A glycine, the one amino acid without a side chain, sits in a loop between a helix and a strand of our target, a helix-turn-helix protein from Bradyrhizobium. The binder is a nanobody. No binding was measured, and every structure and effect described here comes from a prediction model.

Target sequence: MQEKTASKRLVLPREARSRIPCGNTKLYGLINEGRIVAYKNGRRTMIDLDSIEAYHASLPRIAPKPKVMSK

Starting nanobody: QVQLQESGGGLVQAGGSLRLSCAASERSSRILSFGWFRQAPGREREFLAQILWKSGKTYYAESVKDRTTISRDNAKNTVYLEMNNLNADDTGIYFCAAMLRLRDGSPFSAMYWGQGTQVTVSS

This is the structural model for those sequences.
């Protein structure tokens, strides 16, 4: 039985850079080390949105704290 | 072309642990990383852990990092996922994935998925 495929959610590199966020150099560094997955679709480079979400899920979370209006 | 086979799933008691294995069909110098994901019914696929093959660096989803470990055995071409203190929300299909650089000299990669192994947590 063949495997379940990755999500088909793909974005262009410009959108990927906005979502991470990062510049082009960091984006391609993440691709090169295997944290972000890029596909070639004809002439276009497409970035796997699930891999972007995986990257985000690994970042530390900082819970918002209520602001004290007077002190 | 790499093929991945997960094993170690099954029924686990709440509060217990799982240990999953993912054996790759062949060693490849193009492997960039391995990752583990899971999907519960009616939910989106969820990242759990990743290990970069060259450096050995590990990354974990913040939601599970306190109870999850990814590891590897280079001699067996195998990656492992251990998760402790299981609860009902951990029920789902667990997938191994490998990210490989393409052979065509491009900077692009491909993600290869295993078939998944079911883990069911009972109370």
């Amino acid at each position: 039985m063949q495997e379940k495929t990755a999500s088909k959610r793909l974005v262009l590199p410009r959108e990927a850079r906005s979502r991470i966020p990062c510049g082009n150099t960091k984006l391609y560094g993440l691709i090169n080390e295997g944290r972000i997955v890029a596909y070639k679709n004809g002439r276009r480079t497409m970035i796997d949105l699930d891999s972007i979400e995986a990257y985000h899920a690994s970042l530390p979370r900082i819970a918002p704290k209520p602001k004290v209006m007077s002190k | 072309q790499v093929q991945l086979q997960e094993s170690g799933g099954g029924l686990v008691q709440a509060g217990g642990s799982l240990r999953l294995s993912c054996a790759a069909s062949e060693r490849s110098s193009r492997i960039l990383s391995f990752g583990w994901f899971r999907q519960a019914p009616g939910r989106e696929r969820e990242f759990l852990a990743q290990i970069l093959w060259k450096s050995g660096k590990t990354y974990y989803a913040e939601s599970v990092k306190d109870r999850t470990t990814i590891s590897r055995d280079n001699a067996k071409n195998t990656v492992y996922l251990e998760m402790n203190n299981l609860n009902a929300d951990d029920t789902g299909i667990y997938f191994c994935a490998a990210m490989l650089r393409l052979r065509d000299g491009s900077p692009f990669s491909a993600m290869y998925w295993g078939q998944g192994t079911q883990v069911t947590v009972s109370s």

Residues are numbered sequentially along each chain, not by an antibody scheme, and all mutations are in the nanobody. Each candidate is built on the working design, the best so far, and compared with it. We begin with the starting nanobody, which the model cannot place reliably on the target.

The first candidate, P107E in CDR3, is expected to leave affinity about the same. The glutamate rests against target Y28, but this contact brings no clear benefit, and P107 stays.

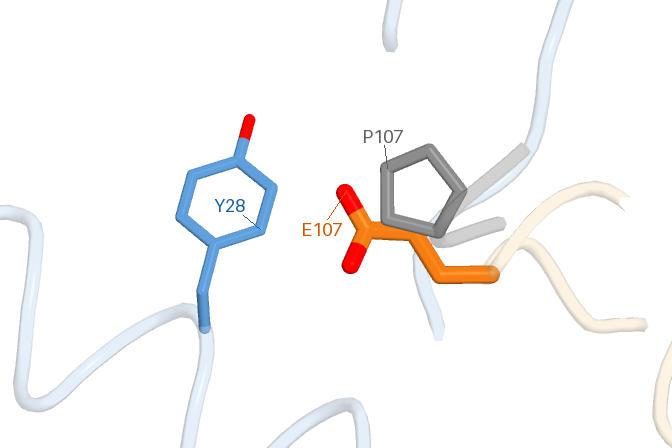
P107E near target Y28, with the old side chain in gray, the new one in orange and target residues in blue. The close-ups each come from a single predicted structure, whose polar contacts are dashed; a bond that most other predictions lack is treated as absent in the text.

Next door, F108W also makes little predicted difference. Even with the larger ring, the nanobody's placement remains uncertain.

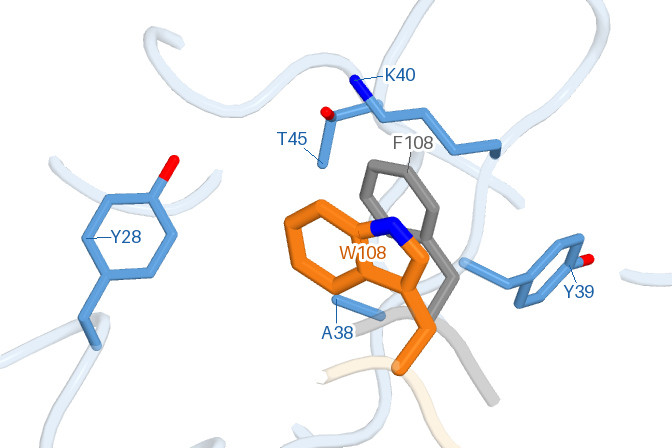
F108W with target Y28, A38, Y39, K40 and T45.

Combining Q50E and L52W in CDR2 with R101D in CDR3 is expected to reduce affinity. The set adds negative charge and bulk, but neither version has a dependable pose, so contacts cannot explain the drop.

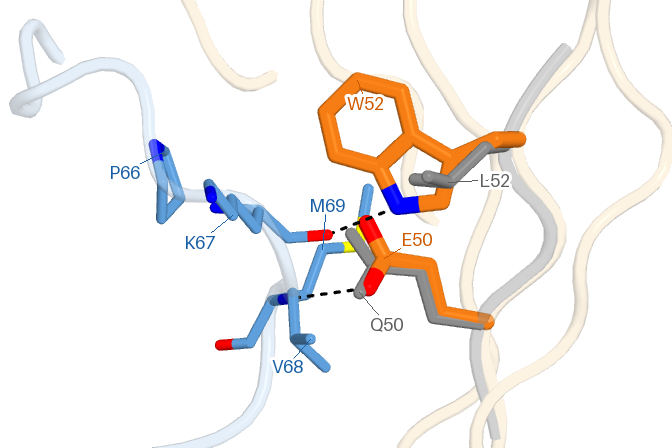
Q50E and L52W near target P66 to M69, with the old binder laid onto the new pose.

The CDR3 pair M99V and S109T is expected to enhance affinity. A defined interface appears: V99 lies against target V37, while T109 pairs backbone to backbone with target A38 and forms a further hydrogen bond to that residue's backbone. Valine and threonine branch at the beta carbon and favor extended chains, which may help CDR3 align with the target's strand. The credit is shared, and both enter the working design.

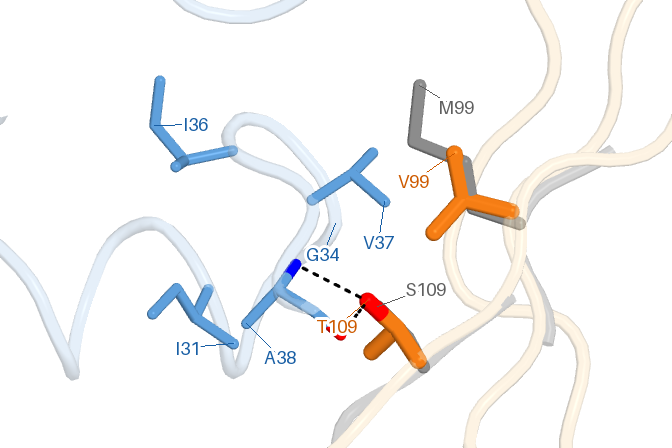
M99V and S109T with target I31, G34, I36, V37 and A38.

With Y59F, just past the CDR2 loop, predicted affinity holds steady. Either ring lies against target R35, suggesting that the hydroxyl matters little. Y59 stays for now.

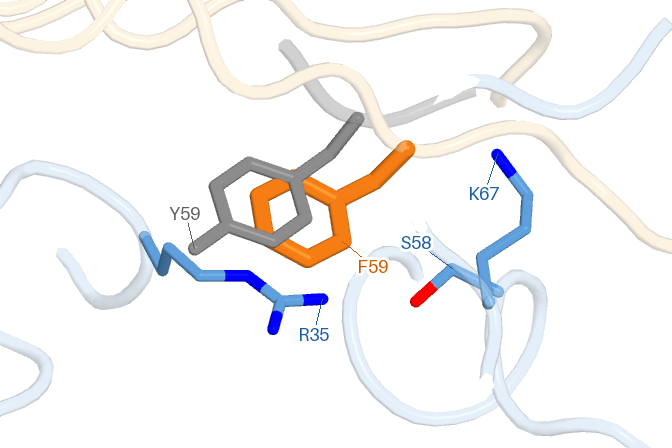
Y59F with target R35, S58 and K67.

Taken together, Y59F, P107E and F108W are expected to enhance affinity. F59 keeps the contact with target R35, and E107, like the proline before it, only grazes the target. W108 gives up the phenylalanine's contact with target A38, retains Y39 and K40, and hydrogen bonds to T45, as an indole can and a phenyl ring cannot. Nanobody A110 and M111 also engage target Y39, and framework F37 meets target A54.

All three mutations are carried forward. Each was neutral alone, but P107E and F108W were tried before the nanobody had a settled pose, so a mutation's value may depend on its background.

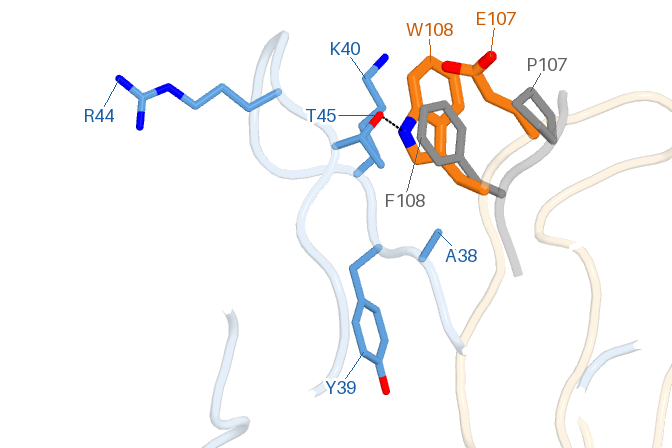
P107E and F108W with target A38, Y39, K40, R44 and T45.

Enlarging the ring with F59W is expected to reduce affinity. The tryptophan keeps target R35 and reaches S58, and nanobody E107 gains a hydrogen bond to target T45. These added contacts do not explain the loss, and F59 stays.

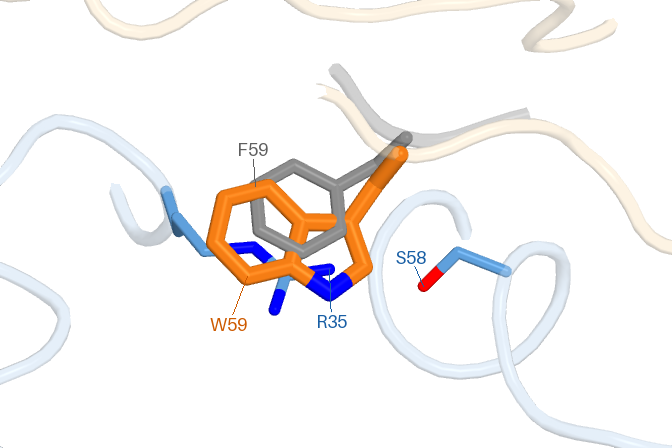
F59W with target R35 and S58.

In CDR1, L32P with S33A is expected to reduce affinity sharply. Both original residues sit against target G34, the loop glycine, and S33 hydrogen bonds to its backbone. Afterward the pose becomes unreliable. Alanine lacks the hydroxyl and proline constrains the loop, so either could be responsible.

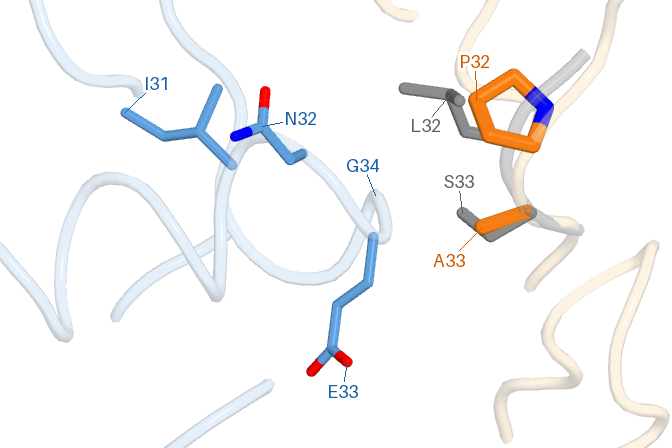
L32P and S33A laid onto the earlier design's pose, with target I31 to G34.

A large reduction in affinity is also predicted for F59E, R101T and L102Q together. They remove the ring on target R35, the arginine that hydrogen bonds to target N32, and a leucine that brushes target K40. Glutamate might seem a natural partner for R35, yet this candidate has no settled position.

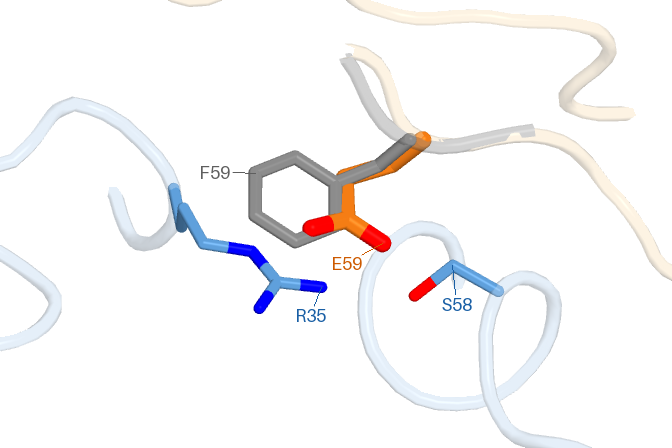
F59E with target R35 and S58.

Back in CDR1, L32N with S33P is expected to reduce affinity greatly. The model again cannot place the nanobody with confidence. As with the earlier pair, the leucine and serine that meet target G34 are both gone, and a proline has entered the loop.

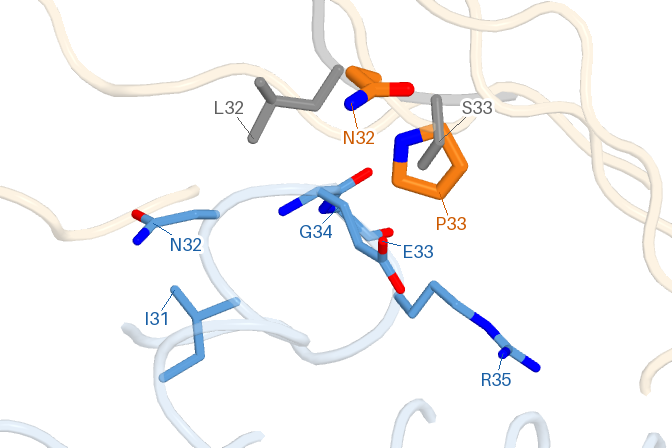
L32N and S33P laid onto the earlier design's pose, with target I31 to R35.

On its own, T109I brings a steep fall in predicted affinity. The defined pose is lost, along with the hydrogen bonds to target A38. Isoleucine is also beta-branched, so branching is evidently not enough. The position probably needs threonine's hydroxyl, its smaller size, or both.

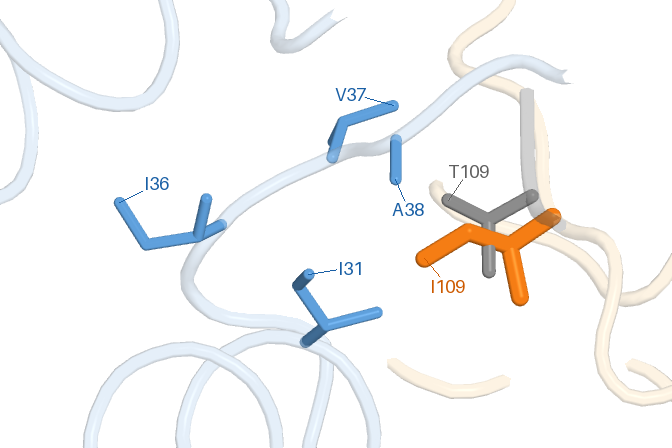
T109I with target I31, I36, V37 and A38.

In CDR2, L52N is expected to enhance affinity. The leucine pressed against target E33, whereas the asparagine hardly reaches it, perhaps sparing a charged residue a greasy neighbor. Elsewhere, nanobody L32 gains contact with target N32, L102 settles against target K40 and E107 hydrogen bonds to target T45, though F37 leaves target A54. N52 joins the working design.

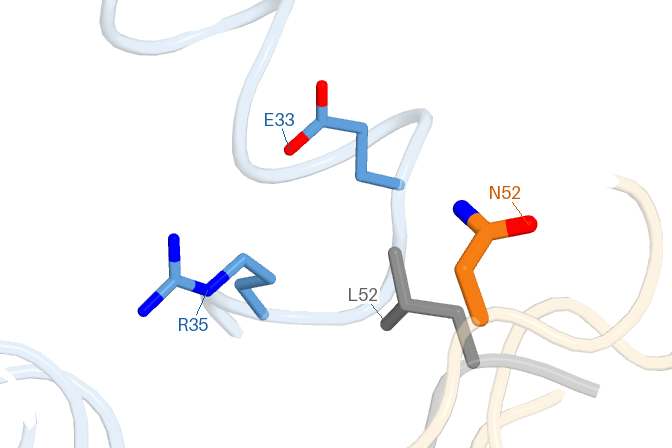
L52N with target E33 and R35.

For Q50L, F59T and R101I combined, affinity is expected to be greatly reduced. Q50 had hydrogen bonded to the backbone of target G34 and flanked R35 along with F59, while R101 had bonded to target N32. Leucine and isoleucine cannot make those side-chain bonds, and threonine offers no ring. The pose becomes uncertain, though no single mutation can be blamed.

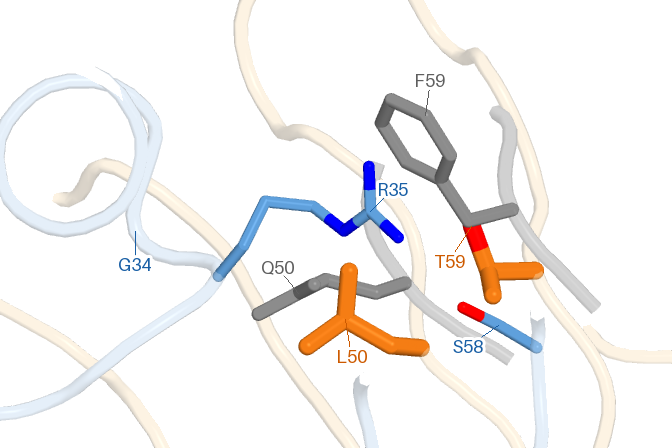
Q50L and F59T with target G34, R35 and S58.

Restoring three starting residues through V99M, W108F and T109S is expected to reduce affinity substantially. M99 keeps target V37 but loses G34, as does nanobody S33 in its packing. F108 trades target Y39 for A38, and neither it nor E107 hydrogen bonds to target T45. S109 preserves the bonds to target A38. New hydrogen bonds from nanobody Q50 and N52 apparently cannot compensate.

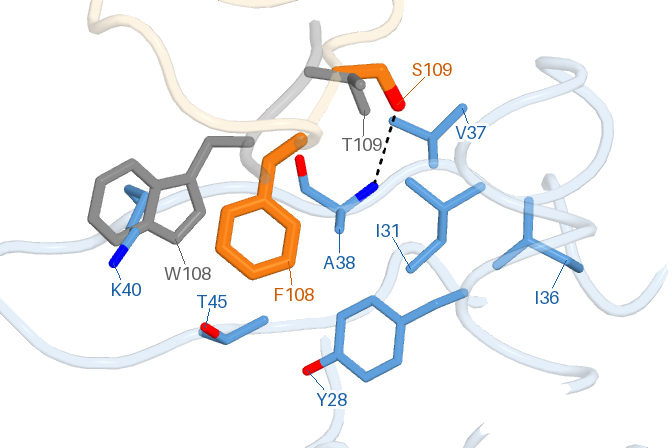
W108F and T109S with target Y28, I31, I36, V37, A38, K40 and T45.

Pairing L32F with N52L lowers predicted affinity by a wide margin and leaves no trustworthy pose. Leucine at 52 supported a pose earlier, which casts suspicion on the phenylalanine, possibly too bulky beside target N32 and G34. It is not tested alone, however.

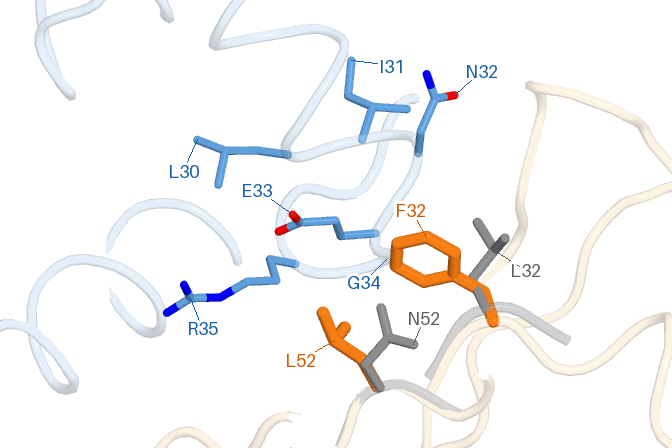
L32F and N52L laid onto the earlier design's pose, with target L30 to R35.

Another set of reversions, F59Y, W108F and T109S, is expected to reduce affinity heavily. Y59 still meets target R35, but S109 keeps only the backbone pairing with target A38. F108 touches target Y28 and A38 instead of Y39, the hydrogen bonds to target T45 disappear, and nanobody L102 and A110 lose their contacts. Since the swap at 59 was neutral earlier, positions 108 and 109 are the likelier cause.

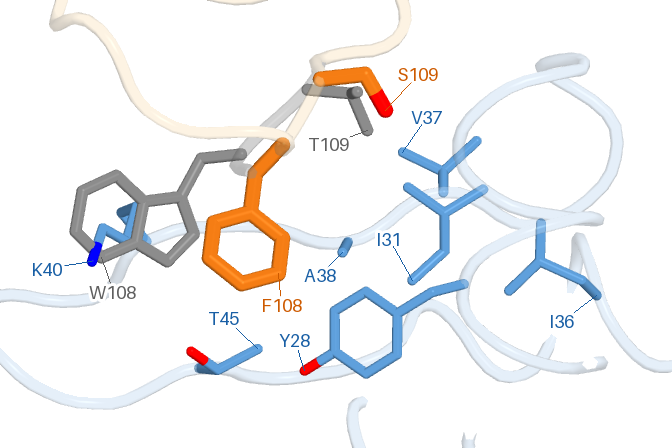
W108F and T109S beside target Y28, I31, I36, V37, A38, K40 and T45.

With E107I and W108T, a large loss of affinity is predicted. I107 leans on target Y28, and T108 still reaches Y39 and K40, but neither bonds to target T45. Nanobody L102 and A110 again lose their contacts, suggesting that the original pair helps seat this stretch of CDR3.

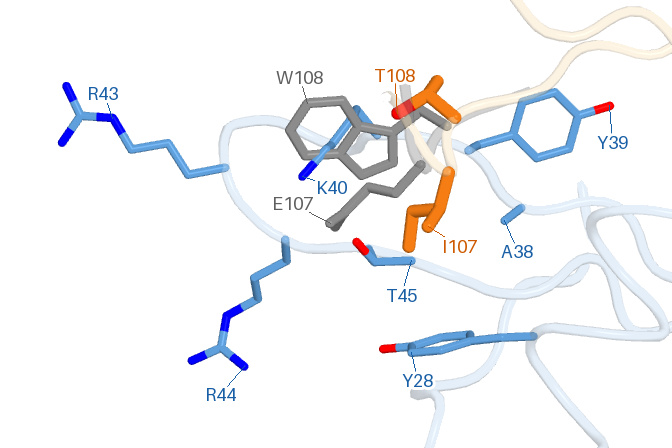
E107I and W108T with target Y28, A38, Y39, K40, R43, R44 and T45.

The single mutation L32Q is expected to reduce affinity markedly. Where leucine fitted against target N32 and G34, glutamine only skims I31 through G34. Nanobody E107 loses its bond to target T45, while N52 gains one to the backbone of target E33. A compact nonpolar side chain seems to suit position 32, consistent with the other replacements tried there.

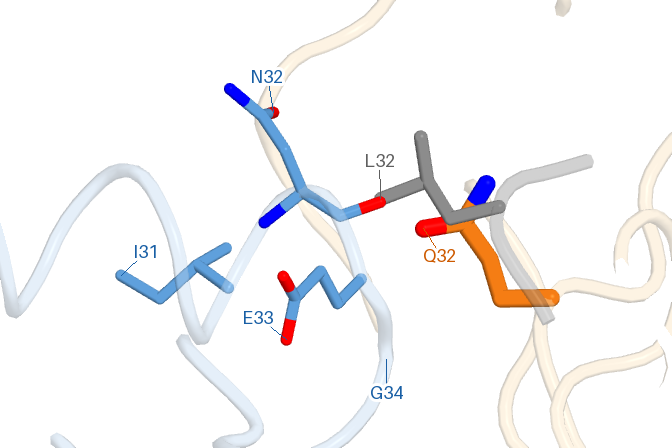
L32Q with target I31 to G34.

Together, R101E and L102W are expected to reduce affinity severely. R101 had hydrogen bonded to target N32 and L102 had rested on target K40, but neither replacement keeps a steady contact. Nanobody E107 and W108 also lose their bonds to target T45. Framework contacts gained with target A54 and A57 do not appear to offset this.

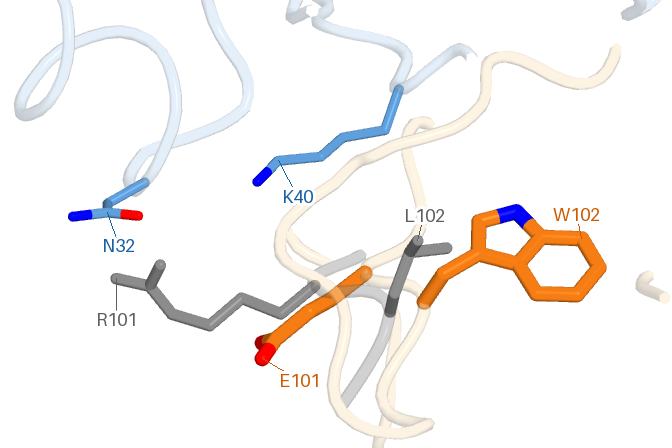
R101E and L102W with target N32 and K40.

The best design overall carries L52N, Y59F, M99V, P107E, F108W and S109T. It has a confidently modelled interface and is expected to bind far more tightly than the starting nanobody.

Final nanobody: QVQLQESGGGLVQAGGSLRLSCAASERSSRILSFGWFRQAPGREREFLAQINWKSGKTFYAESVKDRTTISRDNAKNTVYLEMNNLNADDTGIYFCAAVLRLRDGSEWTAMYWGQGTQVTVSS

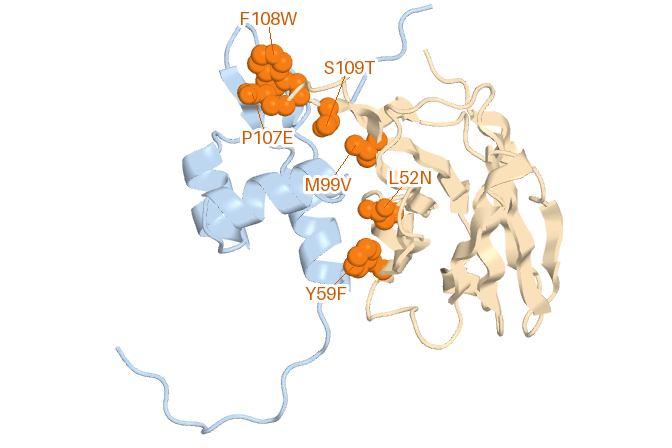
The final complex, with the target in pale blue, the binder in pale orange and side chains that differ from the start as orange spheres.

The predictions favor a binder that grips both the target's glycine loop and the strand after it. Along the strand, they favor nanobody V99 against target V37, T109 hydrogen bonding to the backbone of target A38, and W108 covering target Y39 and K40 while joining E107 in bonding to target T45. Nanobody L102, A110 and M111 add nonpolar contacts here.

At the loop, they favor leucine at nanobody position 32, with S33 and Q50 bonding to the exposed backbone of target G34 and R101 bonding to target N32, although those three were only changed alongside others. Position 59 suits a six-membered aromatic ring against target R35, and position 52 prefers asparagine to leucine near target E33. Framework F47 and E62 meet the target around A54 to R61, but were never varied.

The clearest things to avoid are isoleucine at 109, glutamine at 32 and tryptophan at 59, each of which lowers predicted affinity alone. Combinations that put proline in CDR1, or replace R101 or W108, also fare poorly in the predictions.